# An antibody interface with an ASCH domain

One arginine stands out on the target, an ASCH domain-containing protein from Katanobacteria: both chains of the antibody Fv binder converge on it with tyrosine rings and hydrogen bonds.

Target sequence: MEVLIMAPEHKAGIQGINGKVGTKKVTIRNRHRPQFRVDDMIRIVSSDDSWGCATILTSVEFYTYATIPEKDFVDDGFISREDMISGMKKYYPQIEPTSEVTVLRWGRIFMSWAKR

Starting binder: VH: QVQLLESGGKLVKPGGSLRLSCAASGFTIDEKAHIWIRQAPGKGLEWISYIGAGRGNAIYADSLMGRFTISRDNAKNSLYLQMNSLRTEDTAVYYCARIKIRYTEDGDYVMLIDHWGQGTLVTVSS VL: DIVMTQSPLSLPVTPGEPASISCRSSQSPLYDYLRLYVEWYLQKPGQSPQLLIYLNSNRASGVPDRFSGSGSGTDFTLKISRVEAEDAGVYYCMQNLQMPPTFGGGTKVEIK

The two are predicted to dock like this:
């Protein structure tokens, strides 16, 4: 039930490709999400259901958009705080710098599947 | 102080069903992930299923998927393994075991089986 | 699945002498060129298994320093520098790099 939905293009970054491990190990989620806990097994699945994988949450941190450490949004692929907020507003137009976020990090992918 | 106690193993005919229980003491069952492992007579250890901490997402061995279901009852501080369509090759001692997650300095993890129950014998024979 | 193959199947040992148990994997449980996800367990007679070694070479809490793990690639070894009577039992290697975790067939250590 702990499921993270990801855009399909993140497959290689999360699961790895051509024998290389994936380097995308963080996501920033809108709102306070205390149901995610360190040590939980989570599933990461594509929004089109074309791939999925399982891993362990290694970090769960709570911030606001204004207080997320630079390392977290840079590791999630944003070039700046402004870039992150602009990107998140496409999905959550009502967010403010004081709106809450949850930063999730995971370890190695221990199971993966592809559906074609 | 931490203890896991399996029960419910018995003789069952092929095609039958059986539910194994695993009672935990010394900790709250949903704080840790757990696994079921079996050991057939004269054979090694075989992983069956995993149930996560918290909400308890489950994963099963491919060869057993659809026949076995792991579940948890937090009020009874217990795990269960429901086994259906039993076959003679399911004859084994069944262990429940607790997983401890240890983190590496570079942000990864290792799963340790830090406590095992004593096991319960399931015999599937006509 | 990663297959783990142990040798020997049985290992009689005189108390006070060293013992060595080998484990080979069908593919390396090496993650990111850094860590080997190999564990060793001991099942003493009449008991359930207990953890000895994790990540190839780290002793679990309470495990005596006469136990050591080593190896690289697909070949792993558990060594006991001076075997004691309480070391009797069946030793299992295991990989937990990926699901399903898989165990070796076991090595029975007997005290002569």
């Amino acid at each position: 039930m702990e499921v993270l939905i990801m855009a399909p293009e993140h497959k290689a970054g999360i699961q790895g490709i051509n024998g290389k491990v994936g380097t995308k190990k963080v996501t920033i989620r809108n709102r306070h999400r205390p149901q995610f806990r360190v040590d939980d097994m989570i599933r990461i699945v594509s929004s089109d259901d074309s791939w999925g994988c399982a891993t362990i949450l290694t970090s769960v941190e709570f911030y606001t958009y204004a207080t997320i450490p630079e390392k977290d949004f840079v590791d999630d692929g944003f070039i700046s705080r402004e870039d992150m907020i602009s990107g998140m507003k496409k999905y959550y137009p009502q967010i403010e710098p004081t709106s809450e976020v949850t930063v999730l990090r995971w370890g190695r992918i221990f199971m993966s599947w592809a559906k074609r | 102080q931490v203890q896991l106690l399996e029960s419910g193993g018995k003789l069952v005919k092929p095609g039958g069903s059986l539910r194994l229980s695993c009672a935990a003491s010394g900790f709250t069952i949903d704080e840790k992930a757990h696994i079921w492992i079996r050991q057939a007579p004269g054979k090694g250890l075989e992983w069956i299923s995993y149930i996560g901490a918290g909400r308890g997402n489950a994963i099963y061995a491919d060869s057993l998927m659809g026949r076995f279901t792991i579940s948890r009852d937090n009020a009874k501080n217990s795990l269960y393994l429901q086994m259906n369509s039993l076959r003679t090759e399911d004859t084994a001692v069944y262990y429940c075991a607790r997983i401890k997650i240890r983190y590496t300095e570079d942000g990864d993890y290792v799963m340790l089986i830090d406590h095992w129950g004593q096991g319960t014998l399931v015999t599937v024979s006509s | 699945d990663i297959v783990m193959t142990q040798s020997p199947l049985s290992l009689p040992v005189t108390p006070g002498e060293p013992a060595s148990i080998s484990c080979r994997s069908s593919q390396s449980p090496l993650y990111d060129y850094l860590r080997l996800y190999v564990e060793w367990y001991l099942q003493k007679p009449g008991q359930s298994p207990q953890l000895l070694i994790y990540l190839n070479s780290n002793r679990a809490s309470g495990v005596p320093d006469r136990f050591s793990g080593s190896g690289s690639g697909t070949d792993f070894t558990l060594k006991i520098s001076r075997v004691e009577a309480e070391d009797a039992g069946v030793y299992y290697c295991m990989q937990n790099l990926q699901m399903p975790p898989t165990f070796g067939g076991g090595t029975k250590v007997e005290i002569k």

All structures and binding effects here are computed, and only experiments could confirm them. Numbering runs sequentially along each chain. Each variant is built from and compared with the current lead, initially the starting binder.

## The light-chain contact and the heavy-chain rim

Light-chain Tyr37 lies against target Arg108 and hydrogen-bonds to it. Would the binder bind better or worse after Y37G?

Result: Neither, predicted binding is similar, and the current lead stays. Glycine makes no lasting contact, and light-chain Tyr31 lets go of target Lys25 and Arg108. However, heavy-chain Asp108 gains a salt bridge to target Arg108, and light-chain Tyr33 reaches target Val21, which may compensate.

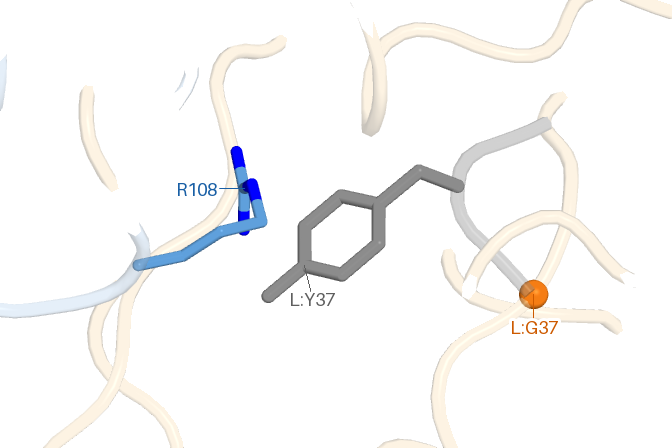
Light-chain Y37G beside target Arg108, with the old side chain gray, the new one orange and the target blue. Here and below, any dashes link polar atoms that lie close in one sampled model; the description keeps to bonds found in a majority of the models.

Heavy-chain Asp30 only grazes target Arg37. Would you expect D30W to loosen the binder's hold?

Result: No, the modelled hold is about the same, and the mutation is not kept. Tryptophan rests against the arginine, often a favorable pairing, but this added contact apparently contributes little.

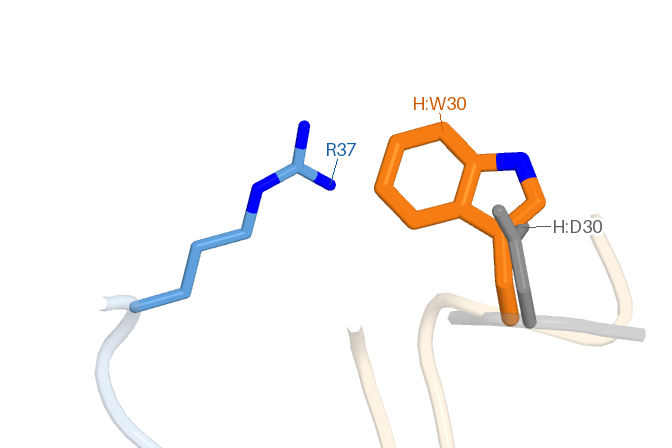
Heavy-chain D30W beside target Arg37.

Heavy-chain Arg55 forms a salt bridge with target Glu2. Heavy-chain Ile59 covers target Met41, Phe110 and Met111, while heavy-chain Ile101 touches target Asp39. Does R55Y + I59V + I101R leave the target bound more firmly than the current lead does?

Result: No, far less firmly in the prediction. The binder cannot be placed reliably, so its contacts are unknown. Removing a charge pair and trimming a hydrophobic contact could both hurt, but no mutation can be singled out.

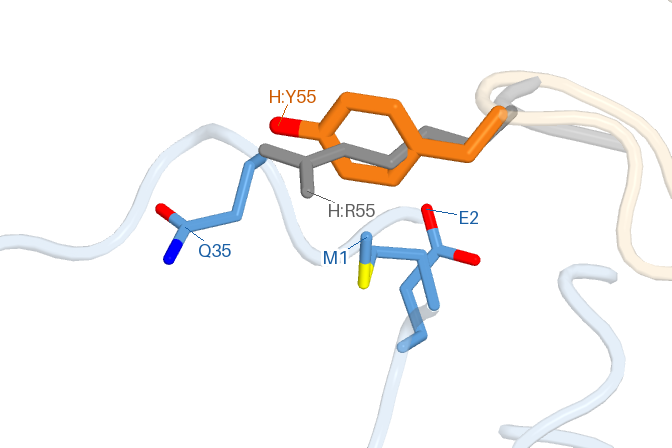
Heavy-chain R55Y, overlaid on the current lead's pose, with target Met1, Glu2 and Gln35.

## Around target Arg108

Heavy-chain Asp108 touches target Arg108 and hydrogen-bonds to its backbone. Would D108L strengthen the binder's grip?

Result: No, it weakens the predicted grip. Leucine merely brushes target Lys25 and Arg108. Its side chain cannot hydrogen-bond and probably suits these positively charged neighbours less well than aspartate does.

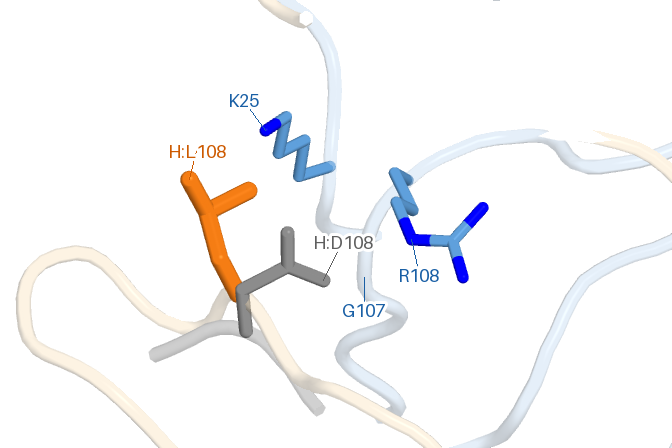
Heavy-chain D108L with target Lys25, Gly107 and Arg108.

Heavy-chain Tyr109 lies across target Ile56, Gly107 and Arg108. It hydrogen-bonds to that arginine's backbone, and its own backbone also bonds to the arginine. Up, down, or flat: binding after Y109S?

Result: Sharply down, as computed, with no dependable binding position. Serine keeps a hydroxyl but lacks the ring, suggesting that the ring's broad contact helps anchor CDR-H3.

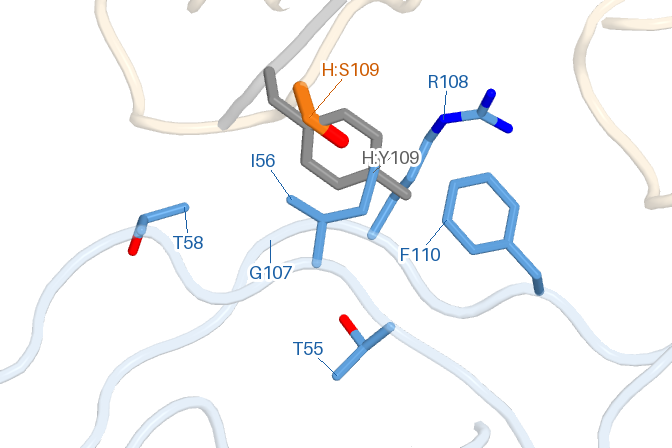
Heavy-chain Y109S with target Ile56, Gly107, Arg108 and Phe110.

Light-chain Tyr37 still offers target Arg108 a ring and a hydrogen bond. Weaker or stronger: the binder with Y37W?

Result: Weaker, by prediction. Tryptophan stays against the arginine but loses the hydrogen bond. Glycine loses that bond too without a net penalty, so the larger ring may fit awkwardly or prevent compensating contacts.

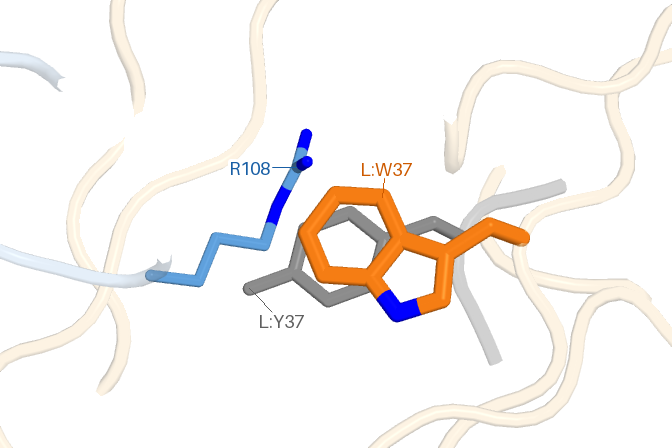
Light-chain Y37W beside target Arg108.

Heavy-chain Asn57 touches target Met41 and hydrogen-bonds to its backbone. Heavy-chain Gly107 skims target Thr58, Trp106 and Gly107, and light-chain Tyr37 engages target Arg108. Would the binder bind better or worse after heavy-chain N57R + heavy-chain G107D + light-chain Y37W?

Result: Worse, according to the prediction. The new arginine trades its target Met41 contacts for a place beside target Arg43, where like charges may repel. The aspartate makes only glancing contact, and the tryptophan again lacks the hydrogen bond. Y37W is unfavorable alone, so the others' share is uncertain.

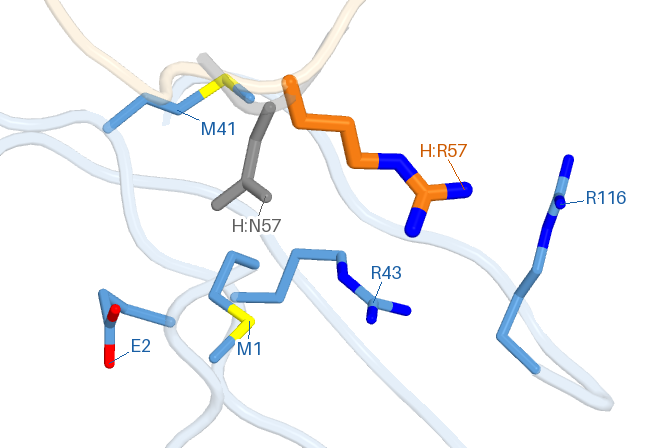
Heavy-chain N57R with target Glu2, Met41 and Arg43.

Heavy-chain Tyr109 spans target Ile56, Gly107 and Arg108. Would you expect Y109W to loosen the binder's hold?

Result: Yes, the computed hold loosens. Tryptophan keeps those neighbours and adds target Phe110, but its own backbone no longer hydrogen-bonds to target Arg108. It fares better than serine, suggesting that a ring helps but a larger one displaces the loop.

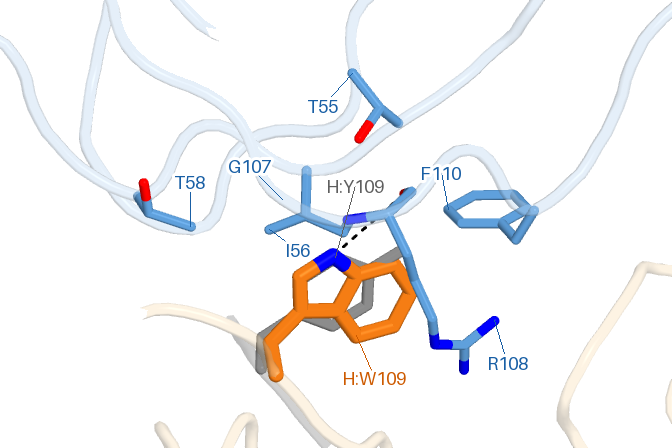
Heavy-chain Y109W with target Ile56, Gly107, Arg108 and Phe110.

## CDR-H3 and neighbouring loops

Heavy-chain Gly107 hardly reaches target Thr58, Trp106 and Gly107. Does G107Y leave the target bound more firmly than the current lead does?

Result: Yes, more firmly as modelled, and this variant becomes the current lead. Tyrosine settles against target Ser59 and Arg105, and its backbone hydrogen-bonds to target Thr58. Nearby, heavy-chain Asp108 gains a salt bridge to target Arg108, and heavy-chain Tyr109 reaches target Thr58. Replacing flexible glycine with a ring probably both covers unused surface and steadies the loop.

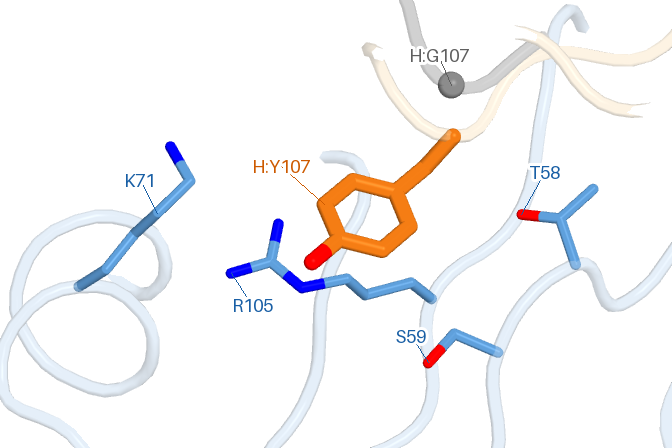
Heavy-chain G107Y with target Thr58, Ser59 and Arg105.

Heavy-chain Tyr109 now contacts target Ile56, Thr58, Gly107, Arg108 and Phe110. Heavy-chain Met111 touches target Ile56 and Phe110, while light-chain Tyr31 meets target Val21, Lys25 and Arg108. Would heavy-chain Y109P + heavy-chain M111L + light-chain Y31D strengthen the grip?

Result: No, the predicted grip is far weaker, and no trustworthy arrangement emerges. Both tyrosine rings disappear, and proline lacks a backbone hydrogen-bond donor. These are plausible causes, but their effects cannot be separated.

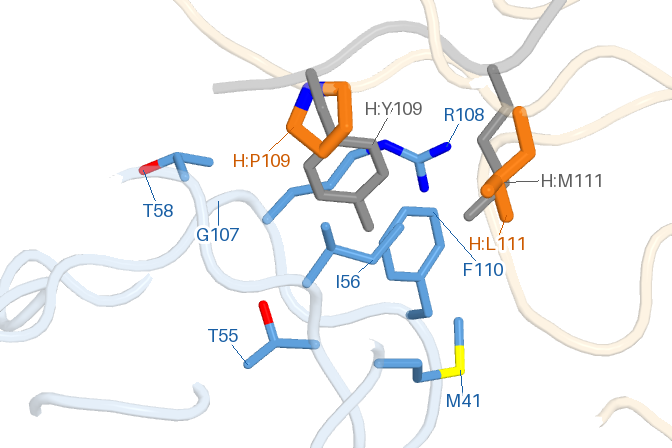
Heavy-chain Y109P + M111L with target Met41, Ile56, Arg108 and Phe110.

Heavy-chain Tyr109 and the backbone of light-chain Asn96 both hydrogen-bond to target Arg108, while light-chain Tyr33 has no lasting contact. Up, down, or flat: binding after heavy-chain Y109N + light-chain Y33F + light-chain N96G?

Result: Far down in the prediction, with the binder's placement uncertain. Judging from Y109S, losing the heavy-chain ring could suffice, although the light-chain mutations may contribute.

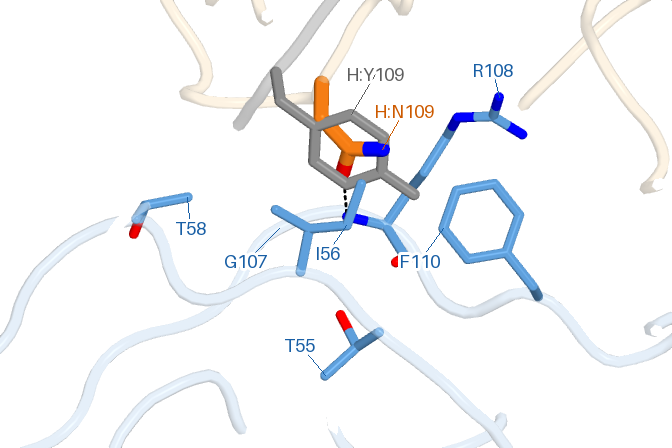
Heavy-chain Y109N with target Ile56, Thr58, Arg108 and Phe110.

Heavy-chain Ile59 rests on target Met41, Phe110 and Met111, while heavy-chain Tyr109 and light-chain Tyr31 both touch target Arg108. Weaker or stronger: the binder with heavy-chain I59L + heavy-chain Y109T + light-chain Y31G?

Result: Much weaker, as computed, leaving no reliable contacts to inspect. Stripping rings from around the arginine is a likely cause, though no mutation is isolated.

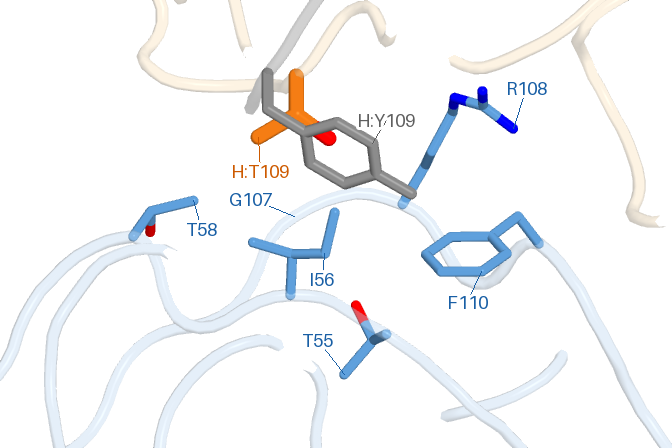
Heavy-chain Y109T with target Ile56, Thr58, Arg108 and Phe110.

## The hydrophobic patch and its polar border

In the current lead, heavy-chain Arg55 touches target Met1 and Glu2, and the backbone of heavy-chain Ala58 hydrogen-bonds to target Arg43. Light-chain Met99 lies against target Phe110, their backbones hydrogen-bonded. Would the binder bind better or worse after heavy-chain R55K + heavy-chain A58S + light-chain M99F?

Result: Better, by prediction, and all three mutations join the current lead. Lysine and serine preserve the earlier contacts. Phenylalanine does too and adds target Met111, while light-chain Pro101 now meets target Phe110. Fuller hydrophobic coverage may explain the gain, but credit belongs to the combination.

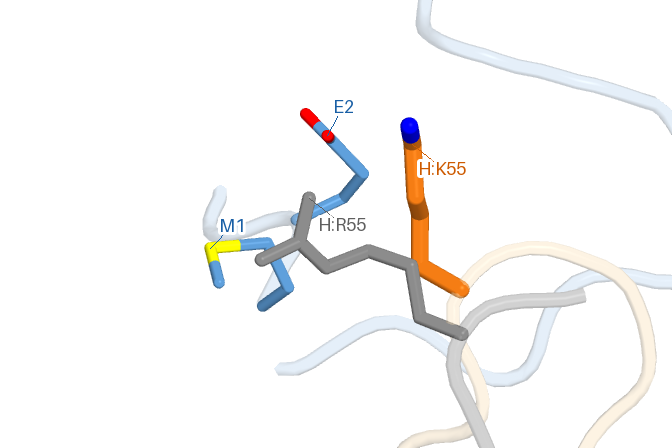
Heavy-chain R55K with target Met1 and Glu2.

Heavy-chain Tyr103 touches target Val38 and Thr58 and hydrogen-bonds to target Asp39. Would you expect Y103H to loosen the binder's hold?

Result: No, it tightens the predicted hold and is kept. Histidine retains the hydrogen bond and the target Thr58 contact, and lies against target Asp39 instead of Val38. Heavy-chain Ile101 loses contact with target Ile56. The smaller polar ring may suit the aspartate, though the contacts do not clearly explain the gain.

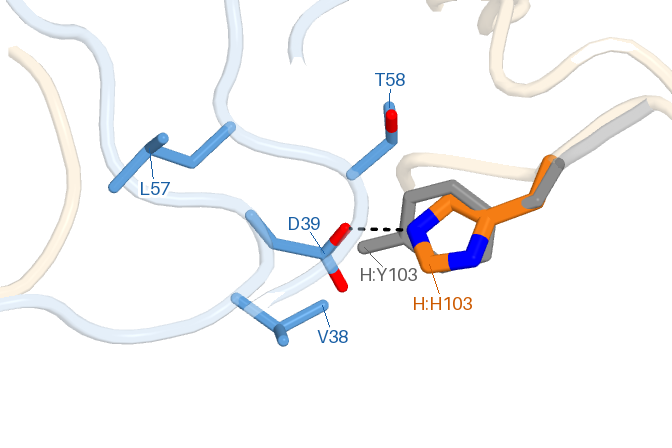
Heavy-chain Y103H with target Val38, Asp39 and Thr58.

## The whole interface

The best design carries heavy-chain R55K + A58S + Y103H + G107Y and light-chain M99F. It is predicted to bind far better than the starting binder, with a confidently modelled interface.

Final binder: VH: QVQLLESGGKLVKPGGSLRLSCAASGFTIDEKAHIWIRQAPGKGLEWISYIGAGKGNSIYADSLMGRFTISRDNAKNSLYLQMNSLRTEDTAVYYCARIKIRHTEDYDYVMLIDHWGQGTLVTVSS VL: DIVMTQSPLSLPVTPGEPASISCRSSQSPLYDYLRLYVEWYLQKPGQSPQLLIYLNSNRASGVPDRFSGSGSGTDFTLKISRVEAEDAGVYYCMQNLQFPPTFGGGTKVEIK

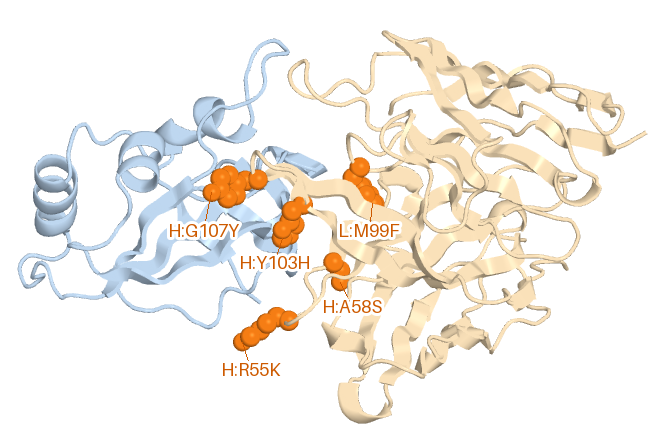
The final complex, with the target pale blue, the binder pale orange and the mutated side chains as orange spheres.

Around target Arg108, the predictions favor tyrosine at heavy-chain 109 and a hydrogen-bonding aspartate at heavy-chain 108. They also favor tyrosine at heavy-chain 107, reaching target Ser59 and Arg105, and histidine at heavy-chain 103, beside target Asp39. Nonpolar heavy-chain Ile59, heavy-chain Met111 and light-chain Phe99 cover the patch around target Phe110, and positively charged heavy-chain Lys55 pairs with target Glu2, although none of these four is tested alone.

The predictions argue against replacing heavy-chain Tyr109, especially with a small residue, putting leucine at heavy-chain 108, or enlarging light-chain Tyr37 to tryptophan. More tentatively, they discourage placing a positive charge beside target Arg43.